The target was an archaeal RelE/ParE family toxin from a type II toxin-antitoxin system: MYKVVFTAKARKQLVELPRPVAKRIVEKVEELAMDPFSQDIKKLAGMAFYRLRVGDYRIIFDMKNDELLVLIIKVGHRKEIYK

The starting binder was an antibody Fv: VH: EVQLVESGGGLVQPGGSLRLSCAASGFTISDYIMNWVRQAPGKGLEWVGEIVNKLFLSTTHYAESVKGRFTISRDDSKNSLYLQMNSLKTEDTAVYYCAREPAWSSGVKTPDSNKFPWGQGTTVTVSS VL: DIVMTQTPLSLSVTPGQPASISCKSSQSLDSDNGKSALNWVLQKPGQSPQRLIYEASNRDSGVPDRFSGSGSGTDFTLKISRVEAEDVGVYYCMQDVRRLTFGQGTKLEIK

A model of the two together, with the target as the first chain:
């Protein structure tokens, strides 16, 4: 339903992850695009963005409902992603 | 139906150049991570390098032994993978295989998407 | 780089007897999803490599059930319950966490 777009930053971050982790993140992002309300998401306080949790990793994204667009902004380990 | 066919091997002198090709059929090459793997005579398998799928910007990575001398590329219109080998050394003598990793995306899932196909190999001999 | 170490490097087996090959990695091959990025590859004489086992224990289609893989973390094993003549060749463990790396190979022969 939603179209998924990764920023250049997010794509670079994914390439640098272990392959099993990157593969699982891509799969979860595709599931998010089909049914956002079924996923482990949280709106970040004081920001326009959401967080999807995948194990120890976090995906920061924007959801543009009027365009049916999920924009993946950055990806990283939970210890590093908020810096 | 998934097939990988290498070509372009041959005899070359040290310091020379050679370009290998890998023609893919039965799948879209840009949807997969593609690898070059080589095998020296009587030796084991050695990873040479990769080109990642288009989603990850088709970045390339190389074994330290070939870095700076070998270049991997992909031509999506010909559904083909290439290995440009420059400054060849006798230790580069090997059978060169191309190989496809399983798909990452659920949108690529087919009966063959979880397979790990290898080509038949092409022989490179570097000798004076 | 993730270093893969196989033992033994050569194995001579009487037909019908079991065989076992060990593979150790320099770092864990486990992922968050409970699976290990460890593969077993067979190269039969005069042939290209072919994958037998993925994710440590899953057989590829067409692979006989006499082949079984096990292990996690850094320690993995391939077992053949009853070796047949068609099983001869060189067996490699291969990790696909990051850039492929291979063990040295184990040559299986029939005595």
């Amino acid at each position: 339903m939603y179209k998924v777009v990764f920023t250049a930053k997010a794509r670079k971050q994914l390439v640098e992850l272990p392959r099993p982790v990157a593969k699982r993140i891509v799969e979860k992002v595709e599931e998010l695009a089909m049914d956002p309300f079924s996923q482990d998401i949280k709106k970040l306080a004081g920001m326009a963005f959401y967080r999807l949790r995948v194990g120890d990793y976090r995906i920061i994204f924007d959801m543009k409902n009027d365009e049916l667009l999920v924009l993946i902004i950055k990806v990283g380990h939970r210890k590093e992603i908020y810096k | 139906e998934v097939q990988l066919v290498e070509s372009g091997g041959g005899l070359v002198q040290p310091g020379g150049s050679l370009r290998l090709s890998c023609a893919a059929s039965g799948f879209t090459i840009s949807d997969y991570i593609m690898n070059w793997v080589r095998q020296a005579p009587g030796k084991g398998l050695e990873w040479v390098g990769e080109i990642v799928n288009k989603l990850f910007l088709s970045t390339t990575h190389y074994a330290e032994s070939v870095k700076g001398r070998f270049t991997i590329s992909r031509d999506d219109s010909k559904n083909s993978l290439y290995l440009q080998m420059n400054s060849l050394k006798t230790e580069d003598t090997a059978v060169y295989y191309c190989a496809r990793e399983p798909a990452w995306s659920s949108g690529v899932k087919t009966p063959d998407s979880n397979k790990f196909p290898w080509g038949q190999g092409t022989t490179v001999t570097v000798s004076s | 780089d993730i270093v893969m170490t196989q033992t033994p490097l050569s194995l001579s087996v009487t037909p019908g007897q079991p065989a076992s090959i060990s593979c150790k990695s320099s770092q864990s091959l486990d992922s968050d999803n409970g699976k290990s990025a460890l593969n077993w590859v067979l190269q039969k004489p005069g042939q290209s490599p072919q994958r037998l086992i993925y994710e440590a224990s899953n057989r590829d289609s067409g692979v006989p059930d006499r082949f079984s893989g096990s292990g996690s973390g850094t320690d993995f094993t391939l077992k053949i319950s009853r070796v047949e003549a068609e099983d001869v060749g060189v067996y490699y463990c291969m990790q696909d966490v990051r850039r492929l790396t291979f063990g040295q190979g184990t040559k299986l022969e029939i005595k």

Binder residues carry the prefix H: (heavy chain) or L: (light chain) and are numbered sequentially along each chain. Target residues have no prefix.

The site was largely helical. Target R19 formed salt bridges with H:E50 and H:E101, while CDR-H2 covered the hydrophobic F6, L14, V15 and V26. CDR-H3 reached K23 and E30, and the light chain lay against P18 and P20. All structures and binding effects described here, however plausible, were computed rather than measured. Each candidate was made from, and compared with, the best design so far, called the template.

## Candidate 1

L:R98->H and L:R99->Q replaced two CDR-L3 arginines, the first skimming E16 through R19 and the second grazing R19. Computed binding was essentially unchanged, and the template was kept. L:H98 rested on P18 while L:Q99 stayed peripheral, suggesting that neither positive charge mattered much here.

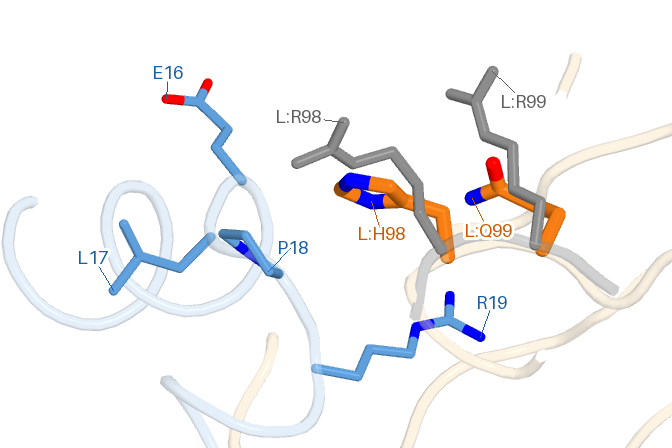
L:R98->H and L:R99->Q beside E16 through R19, with old side chains gray, new ones orange and target residues blue. Dashes in these pictures mark polar contacts in a single prediction; the text goes by what most predictions agree on, which may be fewer bonds.

## Candidate 2

H:L57->H altered a leucine lying against R11, and L:D32->E lengthened an aspartate that paired with R24 near the like-charged D56. The pair was predicted to impair binding. No reliable pose emerged, so poorer packing against R11 was only a possible cause.

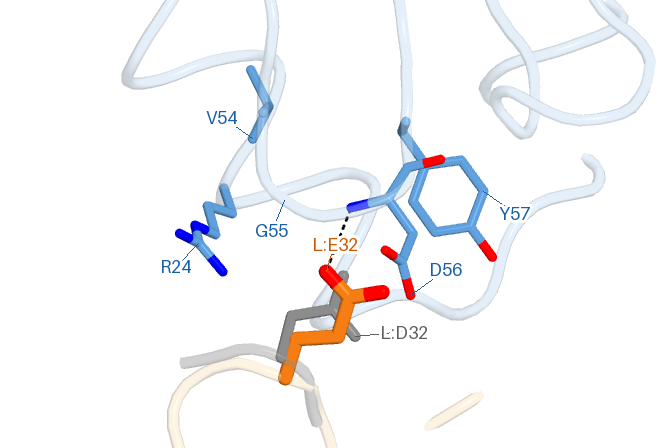
L:D32->E near R24, D56 and Y57.

## Candidate 3

H:E50->Y replaced a salt-bridge partner of R19, while H:W104->M replaced a ring covering R19, A22 and K23. Computed binding went down. The complex could not be modelled with confidence; losing the charge, the broad ring or both may have been responsible.

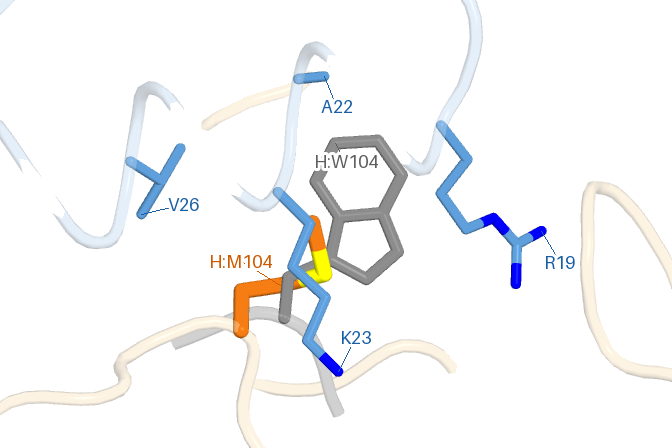
H:W104->M with R19, A22, K23 and V26.

## Candidate 4

H:I33->L reshaped a CDR-H1 contact with R19, and H:F56->N put an amide where phenylalanine met L14, V15 and V26. Computed binding fell, and the pose was uncertain. A small polar side chain would probably cover that hydrophobic patch poorly, although its effect was not isolated.

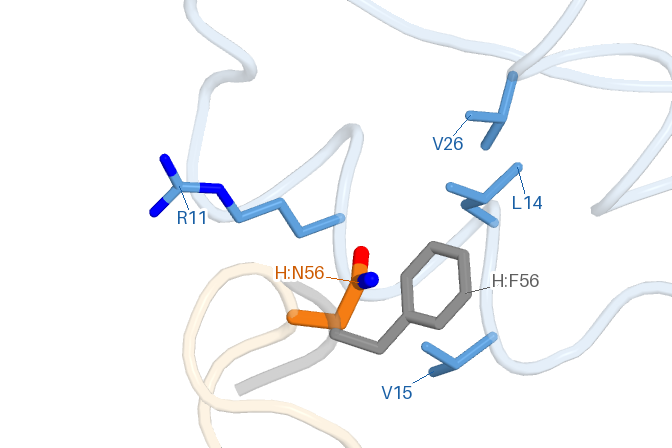
H:F56->N with R11, L14, V15 and V26.

## Candidate 5

L:D32->Q and L:D96->L removed two negative charges, one beside R24 and D56, the other at the fringe of R19 and P20. Predicted binding held steady, so neither was retained. L:Q32 hydrogen-bonded to D56, L:L96 remained marginal, and L:R99 came near the like-charged R19. Relief of repulsion at D56 may have offset the lost R24 salt bridge.

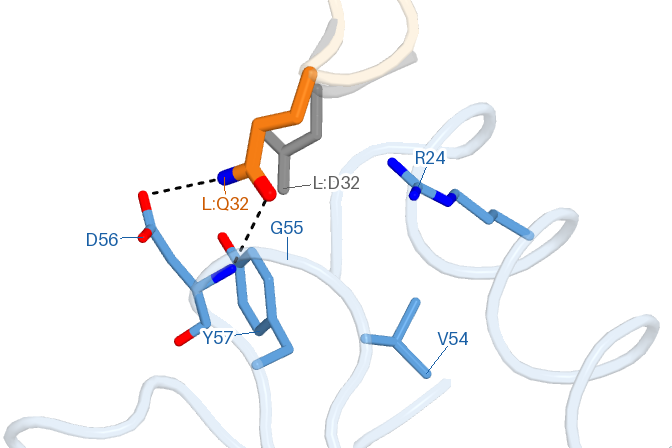
L:D32->Q near R24, D56 and Y57.

## Candidate 6

H:E50->I exchanged an acidic partner of R19 for a hydrocarbon, and H:F56->R introduced charge at the contact with L14, V15 and V26. Together they were predicted to impair binding. There was no dependable structure, but either a missing salt bridge or a charge facing nonpolar surface could have been costly.

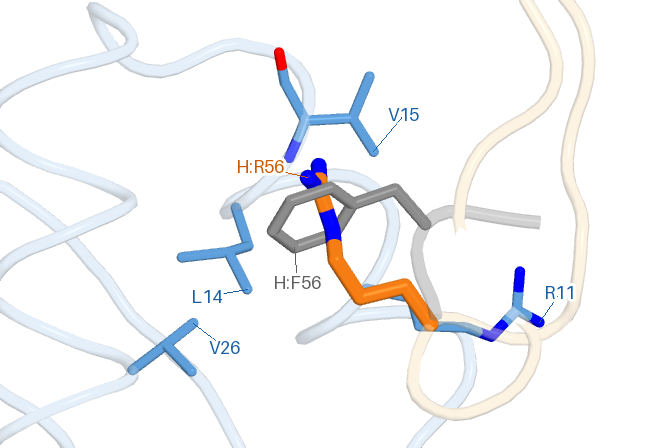
H:F56->R with R11, L14, V15 and V26.

## Candidate 7

H:S105->V and H:S106->H replaced two CDR-H3 serines that hydrogen-bonded to E30. Computed binding went down. The binder's placement was unresolved; perhaps both hydroxyls were lost without enough new packing in return.

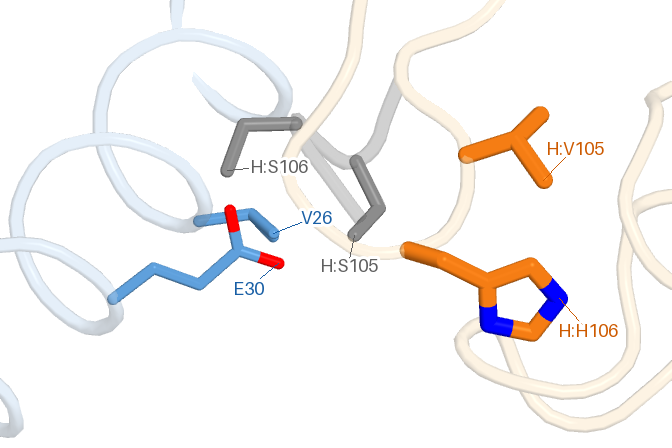
H:S105->V and H:S106->H overlaid on the template's pose, near V26 and E30.

## Candidate 8

H:I33->H changed a residue resting on R19. L:V97->Y enlarged one that touched P18 and shared a backbone hydrogen bond with R19. The pair was predicted to improve binding, and this candidate became the template.

L:Y97 kept the backbone bond and spanned both P18 and P20, while L:R98 settled against P18 and H:H33 only brushed R19. Aromatic rings pack well against proline, which plausibly helped, though the two substitutions were not tested separately.

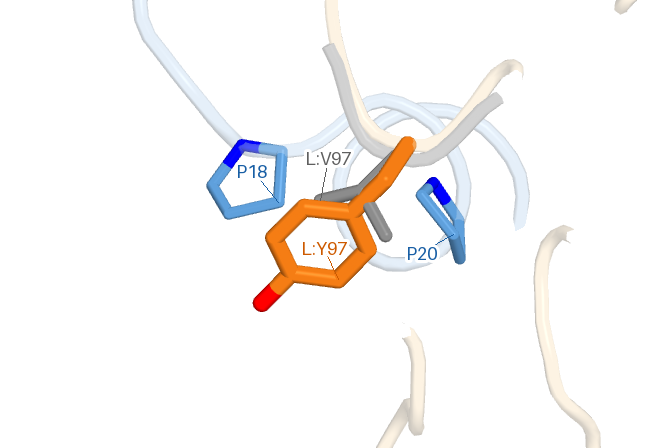
L:V97->Y beside P18 and P20.

## Candidate 9

H:F56->H and H:W104->I altered two aromatics, the first on L14 and V15, the second on R19, A22 and K23. Computed binding declined. H:H56 kept its neighbours and H:H33 moved against R19, but H:I104 retained only K23. Reduced coverage of the helix, or a more polar ring on the hydrophobic patch, could explain the decline.

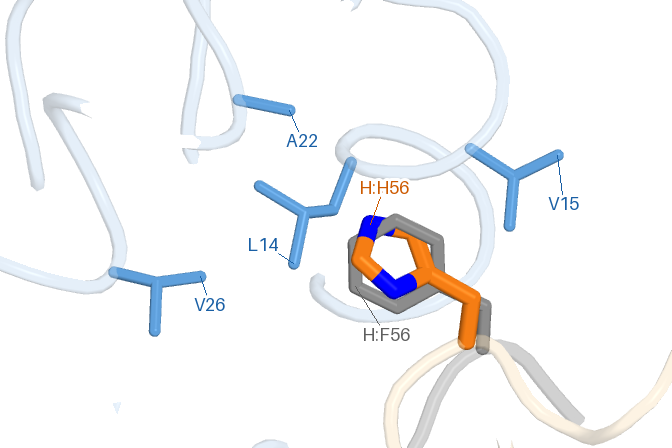
H:F56->H with L14, V15, A22 and V26.

## Candidate 10

L:S31->A changed a contact with P20, and L:Y97->H changed the ring spanning P18 and P20. Computed binding dropped sharply, and no trustworthy pose was obtained. Both positions bordered P20, so packing around the prolines may have suffered.

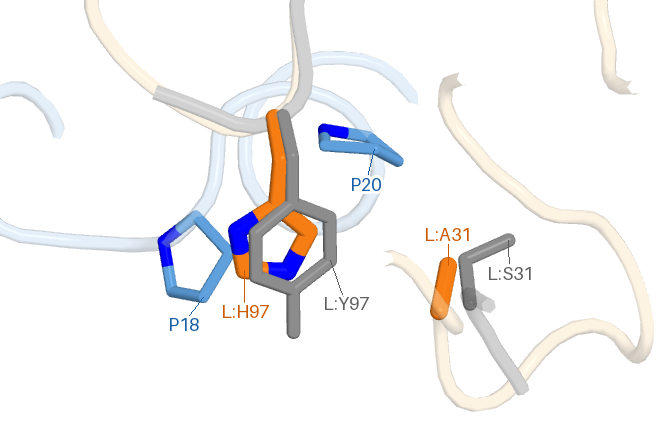
L:S31->A and L:Y97->H beside P18 and P20.

## Candidate 11

H:W104->Y exchanged the ring over R19, A22 and K23, while H:S106->I replaced a hydrogen-bond partner of E30. This combination was predicted to improve binding greatly and was carried forward as the template.

H:Y104 still lay along R19 and K23, and H:I106 nestled among F6, V26, V29 and E30. H:S105 lost its bond to E30, but backbone hydrogen bonds appeared from H:G107 to E30 and from H:K54 to R11, and H:L55 reached L14. Burying more hydrophobic surface probably outweighed the lost serine bonds, although the tyrosine may also have contributed.

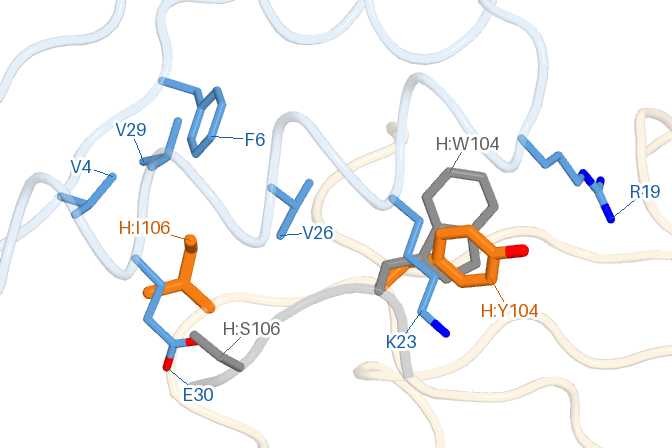
H:W104->Y and H:S106->I near F6, R19, K23, V26, V29 and E30, with the earlier binder overlaid on the candidate's pose.

## Candidate 12

H:E50->Y, at the salt bridge to R19, was now paired with L:D96->M, on the margin of R19 and P20. Computed binding went down steeply, leaving the geometry uncertain. Every candidate lacking H:E50 had fared worse, which pointed to the salt bridge, though each carried a second substitution.

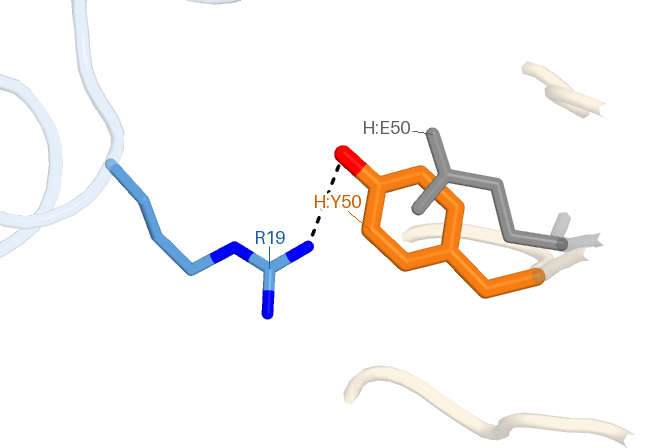
H:E50->Y beside R19.

## Candidate 13

H:L55->E placed an acid where leucine contacted F6, L14 and V26. L:R98->L replaced an arginine that touched P18 and hydrogen-bonded to the E16 backbone. The pair was predicted to impair binding severely.

H:E55 kept only its backbone bond to R11, H:K54 lost its own, and L:L98 merely grazed E16 and L17. A new salt bridge between L:R99 and E16 apparently could not repay the lost packing.

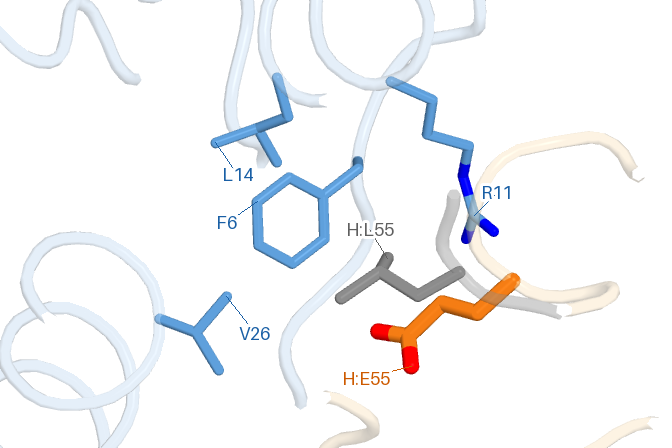
H:L55->E with F6, R11, L14 and V26.

## Candidate 14

H:P102->T changed a proline with no consistent target contact, and L:D32->S shortened an aspartate then bonded to the D56 backbone. Computed binding stayed about level, and the template stood. H:T102 hydrogen-bonded to K23, while L:S32 scarcely reached D56 and Y57. The effects may have been small or may have cancelled.

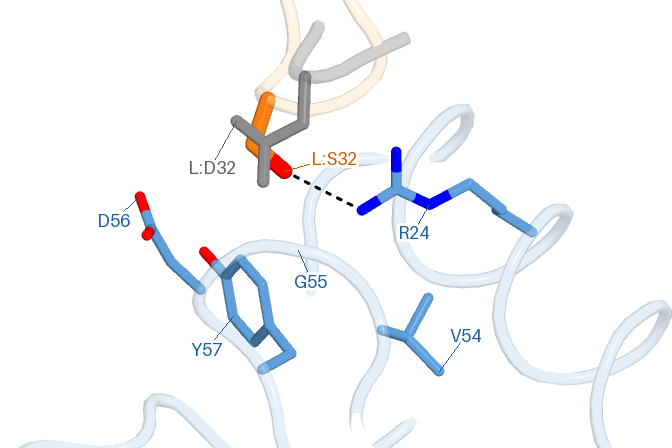
L:D32->S near R24, D56 and Y57.

## Candidate 15

H:V52->Q altered a residue at the edge of R19, and L:R98->W replaced the arginine contacting E16 and P18. Computed binding went up substantially, making this the new template. L:W98 spread across E16, L17 and P18 and made a backbone hydrogen bond to R19. Since H:Q52 only skimmed V15 and R19, the broad indole was the likelier, though unproven, source of the gain.

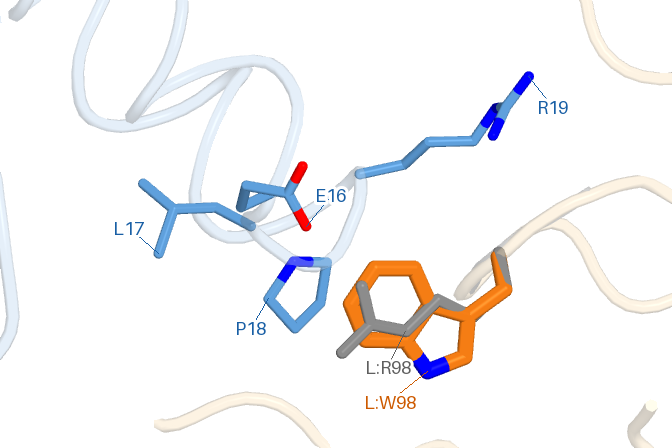
L:R98->W beside E16, L17, P18 and R19.

## Candidate 16

H:Y104->W restored tryptophan over R19 and K23, while L:W98->Y changed the ring covering E16, L17 and P18. The exchange was predicted to impair binding strongly. H:W104 regained A22, whereas L:Y98 kept P18 and the backbone bond but lost E16 and L17. Narrower coverage there was a plausible cause, but H:W104 may also have fitted less well.

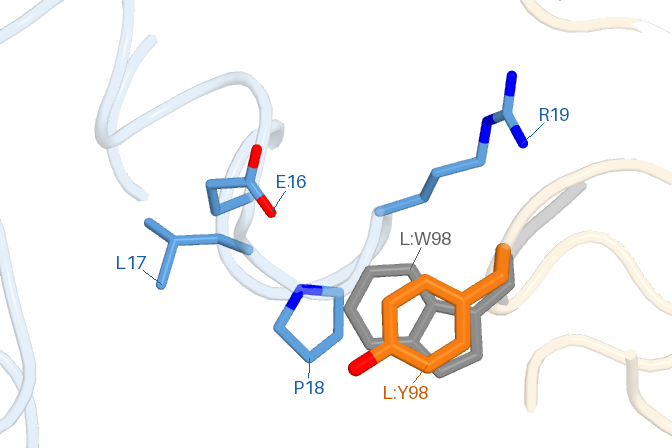
L:W98->Y beside E16, L17, P18 and R19.

## The design and its interface

Candidate 15 ranked best overall, with predicted binding far better than that of the start. It carried H:I33->H, H:V52->Q, H:W104->Y, H:S106->I, L:V97->Y and L:R98->W.

Its sequence was: VH: EVQLVESGGGLVQPGGSLRLSCAASGFTISDYHMNWVRQAPGKGLEWVGEIQNKLFLSTTHYAESVKGRFTISRDDSKNSLYLQMNSLKTEDTAVYYCAREPAYSIGVKTPDSNKFPWGQGTTVTVSS VL: DIVMTQTPLSLSVTPGQPASISCKSSQSLDSDNGKSALNWVLQKPGQSPQRLIYEASNRDSGVPDRFSGSGSGTDFTLKISRVEAEDVGVYYCMQDYWRLTFGQGTKLEIK

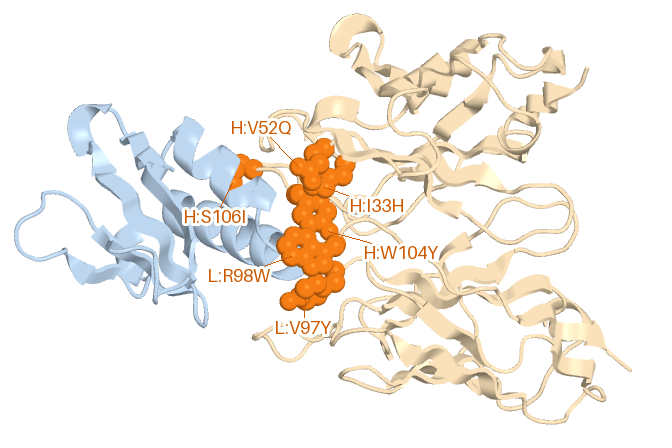
The whole final complex, with the target pale blue, the binder pale orange and side chains that differ from the start as orange spheres.

The predictions favored a binder that held R19 with two acids, H:E50 and H:E101, and covered the surrounding nonpolar surface. Hydrophobic H:L55, H:F56 and H:I106 suited the patch formed by F6, L14, V15, V26 and V29. Aromatics were preferred elsewhere: H:Y104 along R19 and K23, L:Y97 across P18 and P20, and L:W98 over E16 to P18. Backbone hydrogen bonds to R11, R19 and E30 supported this packing, while L:D32 tolerated neutral polar replacements.

Because substitutions came in pairs, these individual preferences remained inferences. With that limit, the predictions argued against removing the acid at H:E50, putting polar or charged groups at H:L55 or H:F56, and shrinking the rings at H:Y104, L:Y97 or L:W98.